# Fitting an antibody to a bacterial ABM domain

The target, a bacterial ABM domain-containing protein, poses a mixed chemical problem. Its helical surface sets positively charged arginine and lysine beside a tyrosine and several greasy side chains, so a binder must cover nonpolar surface while leaving polar groups with partners. The binder here is an antibody Fv.

Target sequence: MLVVNRFRVPLEEGETFRAELETAHVALAACVGYVDGEIGRNVDEPGLWVLTTRWENVGSYRRALSSYDVKLRAVMVLSRAIEEPSAYEPAGPGTTLNIESTRSLG

Starting design: VH: QVQLVQSGAEVKKPGASVKVSCKAFGYTFTDYGIHWVRQAPGQGLEWVGWIIPEDGGSRYAQKFQGRVTMTRDTSISTAYMELSRLRSDDTAVYYCARNSYDEFDILESWGQGTMVTVSS VL: DIQMTQSPSSVSASVGDRVTIACQASQYISDFLNWYQQRPGKAPQLLIYKASTLHSGVPSRFSGSGSGTDFTLTINSLQPEDFATYYCQQAGGLDPTFGGGTKLEIK

This is the structural model for those sequences.
């Protein structure tokens, strides 16, 4: 289970945002079912950041977002993400695709 | 037995502010979050925000950002929601709700609601 | 935000009927969906959490099902006290959001 959050951040806020995003990442990393993750910055657009995390399953990720510690330490930063679907099922060799239809975004 | 008791009905004019209280009974106030949810007459439920009483950390729905402030007084186990620059479409019943033991976003116990009417 | 679409917006049924209410999430939320009952003039009350787990004191005629994005609340053998509005609410996103509600009217 892969989660991708992308952020557009003014260049002058970059160091503050980096620290905030690391704090959010640490809180997520402490949750049951977290596998690994990484913070990146786009090489062509330095205002564009990414947090990628991997989880044992979608349930672990969704549970983490409803945990007290993640609400306290991570949600404010994660909410700055570009509004887009962030959760991806594994699709590499040997995986089964479980999602058969597109959702209406409203 | 968990109970949330809210302050009484308010009538306000456009441009004013309102502060609703939610007093908690029957549990350790600082161990749980408090959500605020509103319901305009004849309409559905709308999440306003939450506060974590332990340290006062709070988060608001985007629609209310800049107009709502959530606070608490741990000495009297009371949460507050203040909404400023009121307009007629802020007329609603405002509920406080406490999360469940296991999950922050399961709204297990609800206050009785506070009617806020905004009219010229 | 994860958007919740509830259907139907209202339904009329007789005592003893089976009623089904649907809720659809704009994103995959696993089983992190809750149902609330709101009787006229009253605060909402938690009915079902994690899609299918009945809250303490809820009659067994209520059941919830679904996972992912499509969820159902079922009331078997409808009773007069079940006249209420029902809301789904997702707990899988950053912020909770509610469905538009389904008003159940007893014929």
């Amino acid at each position: 289970m892969l989660v991708v959050n992308r952020f557009r951040v003014p260049l002058e806020e970059g160091e503050t945002f980096r620290a905030e995003l690391e704090t959010a990442h640490v809180a997520l990393a402490a949750c049951v079912g977290y596998v690994d993750g990484e913070i990146g910055r786009n090489v062509d657009e330095p205002g564009l950041w990414v947090l990628t995390t991997r989880w044992e399953n979608v349930g672990s990720y969704r549970r983490a977002l409803s945990s007290y510690d993640v609400k306290l330490r991570a949600v404010m930063v994660l909410s700055r993400a570009i509004e887009e679907p962030s959760a991806y099922e594994p699709a590499g060799p040997g995986t089964t695709l479980n999602i058969e239809s597109t959702r209406s975004l409203g | 037995q968990v109970q949330l008791v809210q302050s009484g009905a308010e009538v306000k004019k456009p441009g004013a502010s309102v502060k609703v209280s939610c007093k908690a009974f029957g549990y350790t106030f600082t161990d749980y979050g408090i959500h605020w949810v509103r319901q305009a007459p004849g309409q559905g439920l709308e999440w306003v925000g939450w506060i974590i009483p332990e340290d006062g950390g709070s988060r608001y729905a985007q629609k209310f950002q800049g107009r709502v402030t959530m606070t608490r007084d741990t000495s009297i186990s009371t949460a507050y929601m203040e909404l400023s620059r009121l307009r007629s479409d802020d007329t609603a019943v405002y509920y406080c709700a406490r999360n469940s033991y296991d999950e922050f976003d399961i709204l297990e116990s609800w206050g009785q609601g506070t009617m806020v009417t905004v009219s010229s | 935000d994860i958007q919740m679409t509830q259907s139907p917006s209202s339904v009329s049924a007789s005592v003893g009927d089976r009623v089904t209410i649907a809720c659809q999430a704009s994103q995959y939320i696993s089983d992190f969906l809750n149902w609330y009952q709101q009787r006229p003039g009253k605060a909402p009350q938690l009915l079902i959490y994690k899609a299918s787990t009945l809250h303490s004191g809820v009659p067994s005629r209520f059941s919830g099902s679904g996972s992912g994005t499509d969820f159902t609340l079922t009331i078997n053998s409808l009773q007069p006290e079940d006249f209420a509005t029902y809301y789904c609410q997702q707990a899988g996103g950053l912020d909770p959001t509610f469905g538009g509600g389904t008003k159940l009217e007893i014929k």

Every structure and binding outcome below comes from prediction, and none is measured. Binder residues carry HC or LC for heavy or light chain, and unprefixed residues belong to the target. Numbering runs sequentially along each chain. Each candidate is built from and compared with the template, the best design so far.

## The heavy-chain loops

True or false: HC R59Y strengthens binding to the target.

Prediction: False; binding gets far weaker, and the starting design stays the template. In CDR-H2, the arginine lies against V75 and M76 and hydrogen-bonds to S79. A rigid ring may fit poorly here, but the variant cannot be placed reliably on the target, so its contacts are unknown.

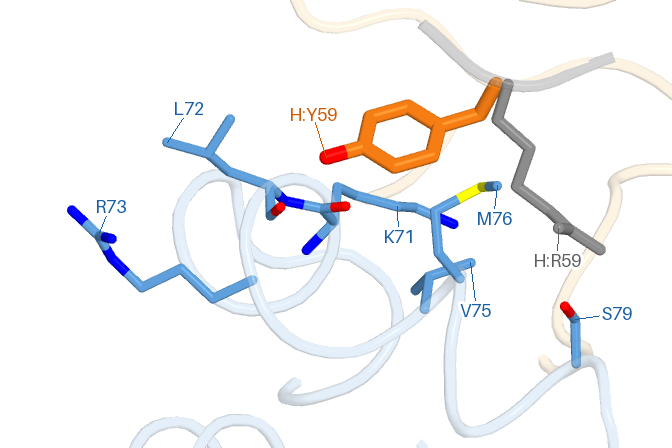
HC R59Y is overlaid on the template's pose near V75, M76 and S79, with the old side chain gray, the new one orange and target residues blue. These views use one predicted model apiece and draw its polar contacts as dashes; the text goes by what most predictions agree on, which may be fewer bonds.

Consider HC I52V + HC R59G + HC F104I. Does it raise, lower or preserve binding?

Prediction: Lowers it sharply. In the template, HC I52 meets Y68, K71 and L72, while HC F104 in CDR-H3 rests against Y68 and K71. Shrinking both and removing the arginine probably strips away useful surface, but no dependable pose emerges and no single mutation can be blamed.

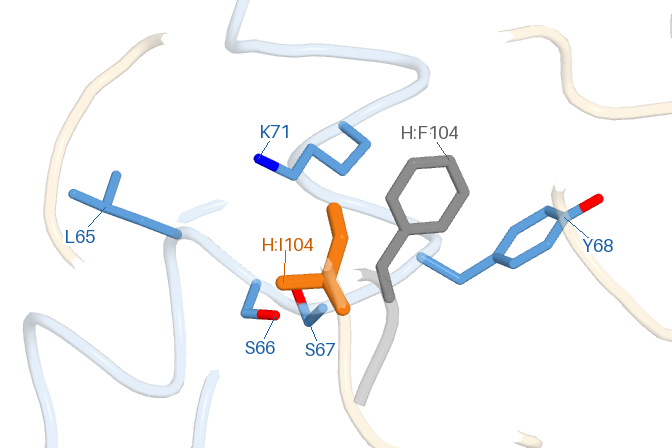
HC F104I is overlaid on the template's pose beside S66, Y68 and K71.

## The light-chain loops

How would you describe the impact of LC F32L on binding?

Prediction: Strongly positive, most likely, and this becomes the template. The CDR-L1 phenylalanine contacts G59, R62 and R63; leucine keeps only the arginines. Elsewhere, LC Q27 gains a hydrogen bond to R62, HC E54 gains one to Y68, and HC D55 reaches L72, although HC R59 leaves V75. The smaller side chain may let both chains settle better.

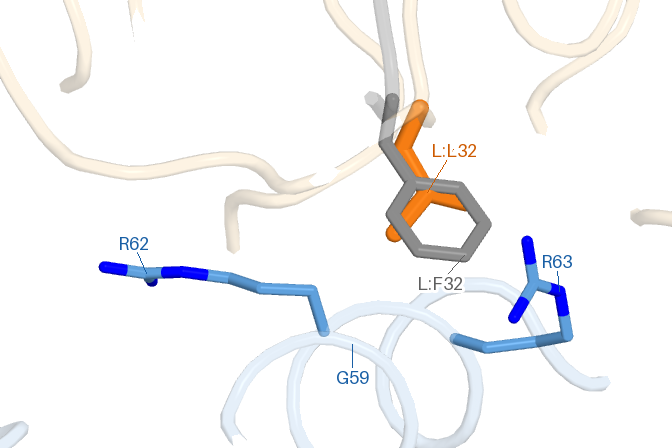
LC F32L is shown with G59, R62 and R63.

Would LC G92L + LC G93D + LC L94W tighten or loosen the grip on the target?

Prediction: Loosen it greatly. In the template's CDR-L3, the backbones of LC G92 and LC L94 hydrogen-bond to R62 and K71 respectively, and the leucine nestles among L65, V75, L78 and S79. The variant has no trustworthy pose. Replacing both glycines may deny the loop a shape it needs.

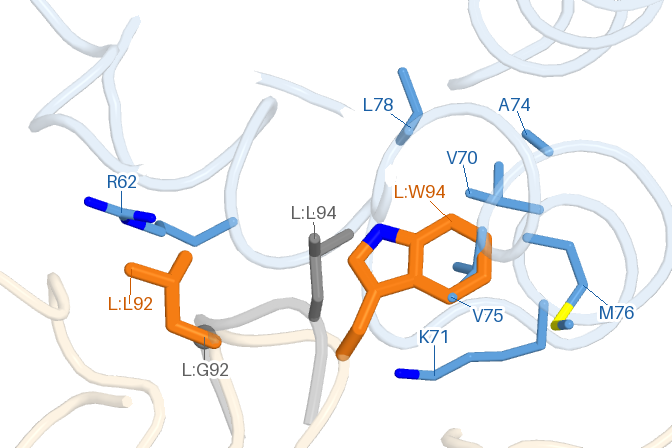
LC L94W and LC G92L are overlaid on the template's pose near R62, K71, V75 and L78.

## CDR-H2 and the surrounding loops

Is HC G57F worth making?

Prediction: Probably not; binding falls steeply. The CDR-H2 glycine has no stable target contact. With phenylalanine, the binder shifts and the ring meets R63, while hydrogen bonds from HC T30 and HC E54 to Y68 disappear, as does the contact of HC D55 with L72. This template apparently cannot house the ring in its existing pose.

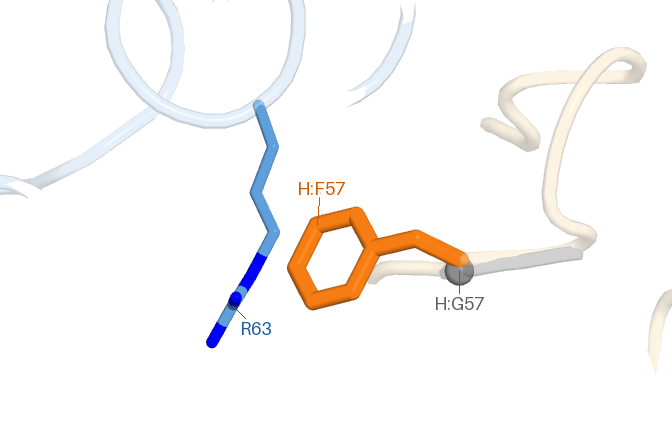
HC G57F is shown near R63, with the old binder overlaid on the new pose.

True or false: HC D55N + HC Y101K strengthens binding.

Prediction: True, binding improves, and both mutations join the template. HC residue 55 touches L72 before and after, and HC residue 101 in CDR-H3 has no lasting contact either way. A neutral amide may suit a leucine neighbor better than a charge does, but the contacts do not explain the gain.

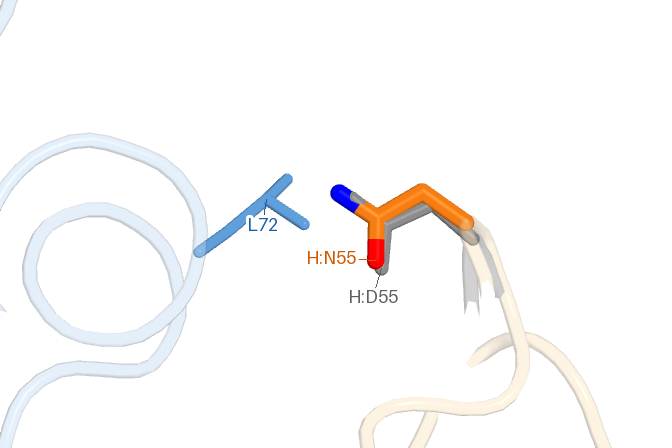
HC D55N is shown beside L72.

Consider LC L32G + LC G92Y. Does it raise, lower or preserve binding?

Prediction: Lowers it. Glycine only grazes R62, where leucine covers R62 and R63. The tyrosine leans on V58 and R62 but gives up its position's backbone hydrogen bond to R62, and LC Q27 and LC Y28 lose theirs to that arginine too. The added ring seems a poor trade for this polar network.

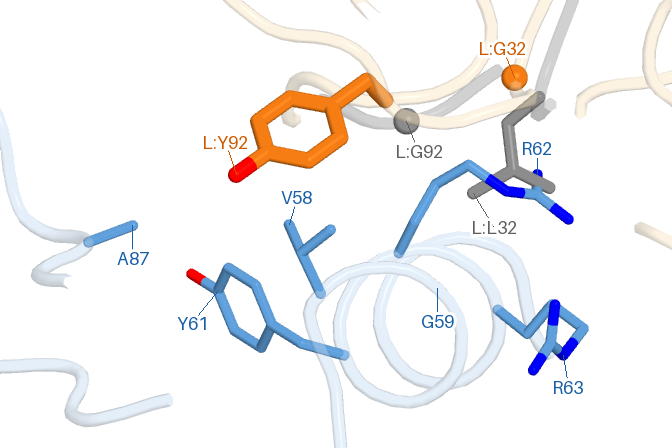
LC G92Y and LC L32G are shown with V58, R62 and R63.

How would you describe the impact of HC Y32F + HC N55P + LC L94W?

Prediction: Negligible, most likely, so the template stands. Either ring at HC position 32 just brushes Y68, and proline retains the L72 contact. Tryptophan keeps L65, L78, S79 and the backbone bond to K71, while V75 passes to HC R59. Hydrogen bonds to Y68 are lost without evident net cost. This tolerance of tryptophan casts suspicion on the glycine replacements in the earlier CDR-L3 triple mutant.

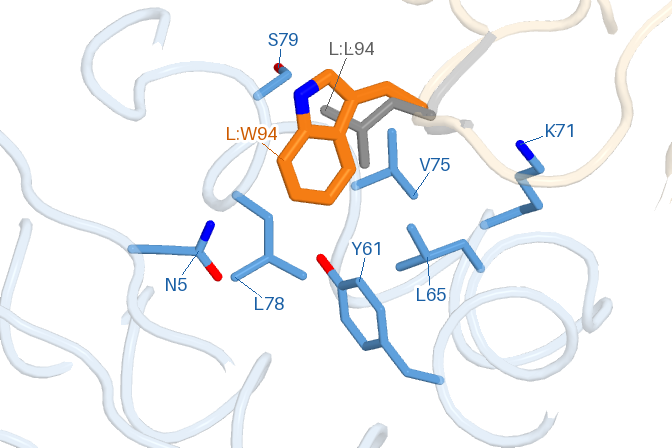
LC L94W is shown among L65, K71, V75, L78 and S79.

Would HC R59S + LC L94I tighten or loosen the grip?

Prediction: Neither, likely, and the template is unchanged. Serine gives up the arginine's hold on M76 and S79 and only skims V75. Isoleucine keeps the leucine's contacts except V75, which HC W50 picks up. The arginine therefore looks replaceable, at least in this pairing.

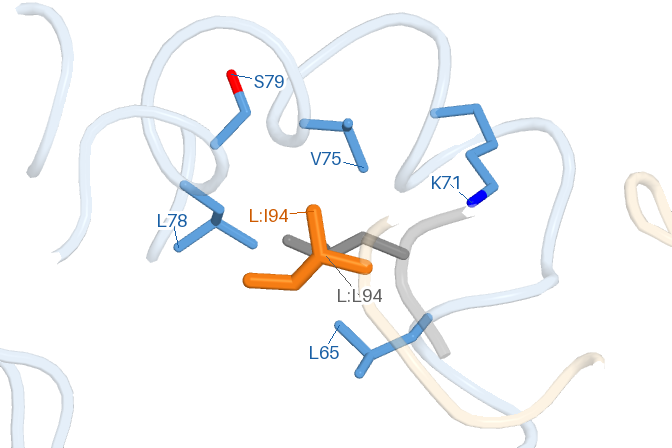
LC L94I is shown with L65, K71, V75, L78 and S79.

Is HC N55T + HC R59G + LC G93D worth making?

Prediction: Probably not; binding falls. Threonine still meets L72, and the aspartate forms a new salt bridge with R62. However, HC G59 scarcely reaches M76 and has no bond to S79, LC L94 leaves L65, and HC T30 loses its bond to Y68. Adding one glycine and removing another may unsettle the loops more than the salt bridge repays.

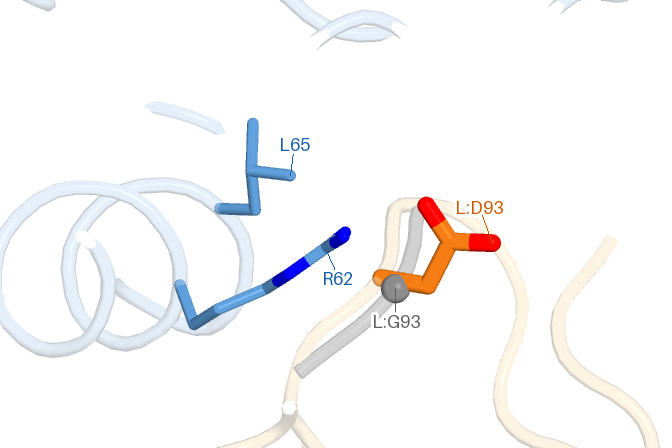
LC G93D is shown with R62 and L65.

True or false: HC G57F + HC S100M + LC A91G strengthens binding.

Prediction: True, binding improves, and all three enter the template. This time the phenylalanine lies on V75 and M76, natural partners for a nonpolar ring. HC W50 gains V75, HC E54 trades Y68 for L72, and HC N55 hydrogen-bonds to the L72 backbone, while HC I52 leaves Y68 and HC R59 leaves M76.

Before and after, HC residue 100 has no persistent contact and LC residue 91 only brushes R62 and S66. These mutations, or the inherited HC D55N + HC Y101K, may help accommodate the ring indirectly, but their roles are not separated.

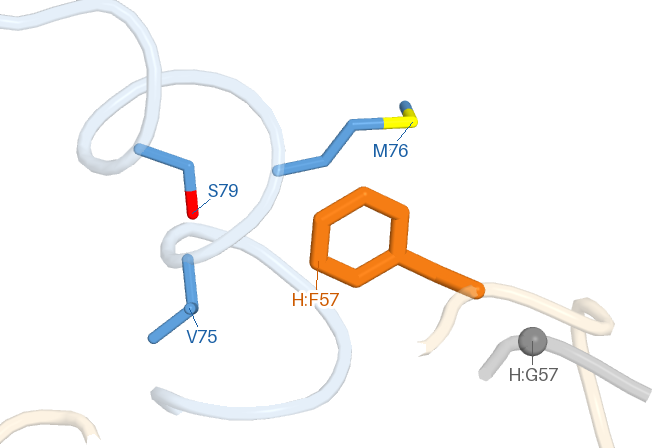
HC G57F is shown with V75, M76 and S79.

## Around target Y68

Consider HC F104L. Does it raise, lower or preserve binding?

Prediction: Lowers it greatly. Leucine keeps the backbone hydrogen bond with S66 and still touches Y68 and K71. Yet the newly gained contacts of HC W50, HC E54 and HC N55 with V75 and L72 vanish, while others form at Y68 and S66. The broad aromatic ring may seat the heavy chain in a way leucine cannot.

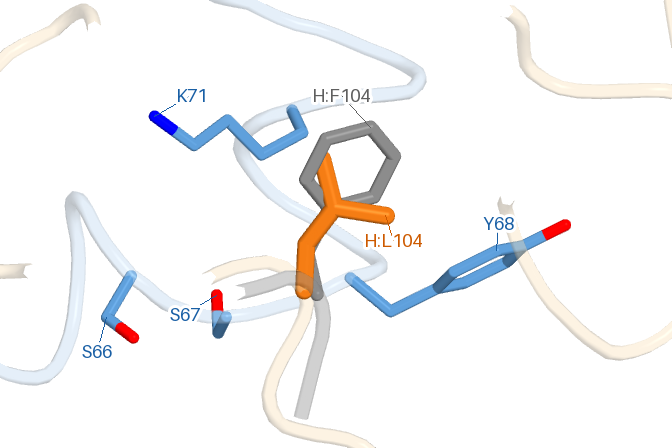
HC F104L is shown with S66, Y68 and K71.

How would you describe the impact of HC D31P + HC F104M + LC G92V?

Prediction: Strongly negative, most likely. HC residue 31 in CDR-H1 stays at the fringe of Y68, and methionine retains the phenylalanine's partners. Valine touches R62 but lacks the glycine's backbone bond to it. Losing the ring and losing that bond are both plausible costs.

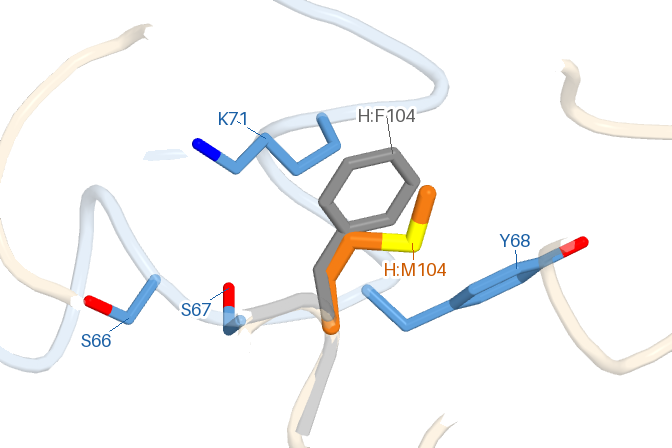
HC F104M is shown beside S66, Y68 and K71.

Would HC D31S tighten or loosen the grip?

Prediction: Neither, likely, so the template stays. Aspartate and serine both make only glancing contact with Y68, suggesting that the charge here matters little.

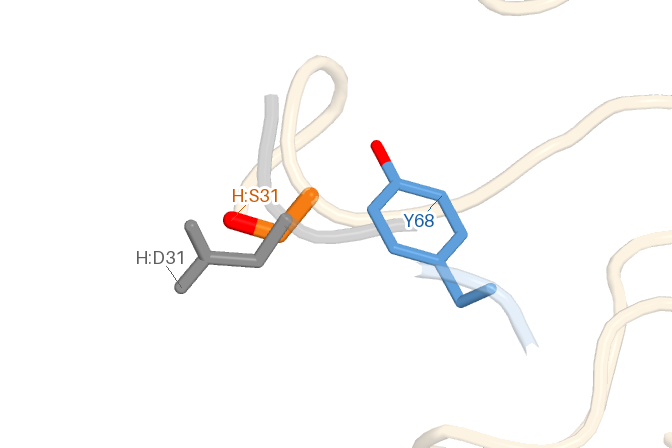
HC D31S is shown near Y68.

Is HC D31S + HC F104M worth making?

Prediction: Probably not; binding falls. Serine still grazes Y68 and is neutral alone, which implicates methionine. It keeps S66, Y68 and K71 as partners, but HC W50 leaves V75, and the bonds from HC T30 to Y68 and HC N55 to L72 break. A flexible chain seems a poor substitute for the flat ring.

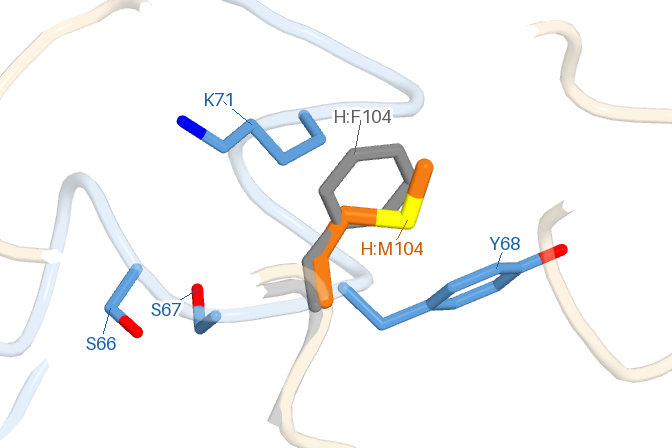
HC F104M is shown with S66, S67, Y68 and K71.

## The whole interface

The best design carries HC D55N + HC G57F + HC S100M + HC Y101K + LC F32L + LC A91G and is predicted to bind far better than the start.

Final design: VH: QVQLVQSGAEVKKPGASVKVSCKAFGYTFTDYGIHWVRQAPGQGLEWVGWIIPENGFSRYAQKFQGRVTMTRDTSISTAYMELSRLRSDDTAVYYCARNMKDEFDILESWGQGTMVTVSS VL: DIQMTQSPSSVSASVGDRVTIACQASQYISDLLNWYQQRPGKAPQLLIYKASTLHSGVPSRFSGSGSGTDFTLTINSLQPEDFATYYCQQGGGLDPTFGGGTKLEIK

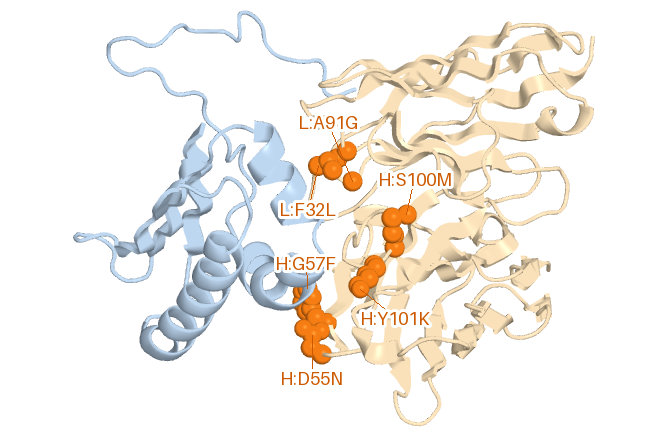
The final complex shows the target in pale blue and the binder in pale orange, with side chains that differ from the start as orange spheres.

On the heavy chain, the predictions favor phenylalanine at HC 104 against Y68 and K71, alongside a salt bridge from HC D105 to K71. They favor covering L72, V75 and M76 with the nonpolar HC W50, HC I52 and HC F57, with a neutral residue at HC 55. The ring at HC 57 is favored only with accompanying mutations.

On the light chain, they favor a medium-sized nonpolar residue at LC 32, hydrogen-bond partners around R62, and glycines at LC 92 and LC 93. LC 94 accepts several hydrophobic shapes, and HC 31 tolerates serine. The predictions disfavor tyrosine at HC 59, aliphatic replacements at HC 104, and combinations that replace those CDR-L3 glycines, even when a new contact or salt bridge forms.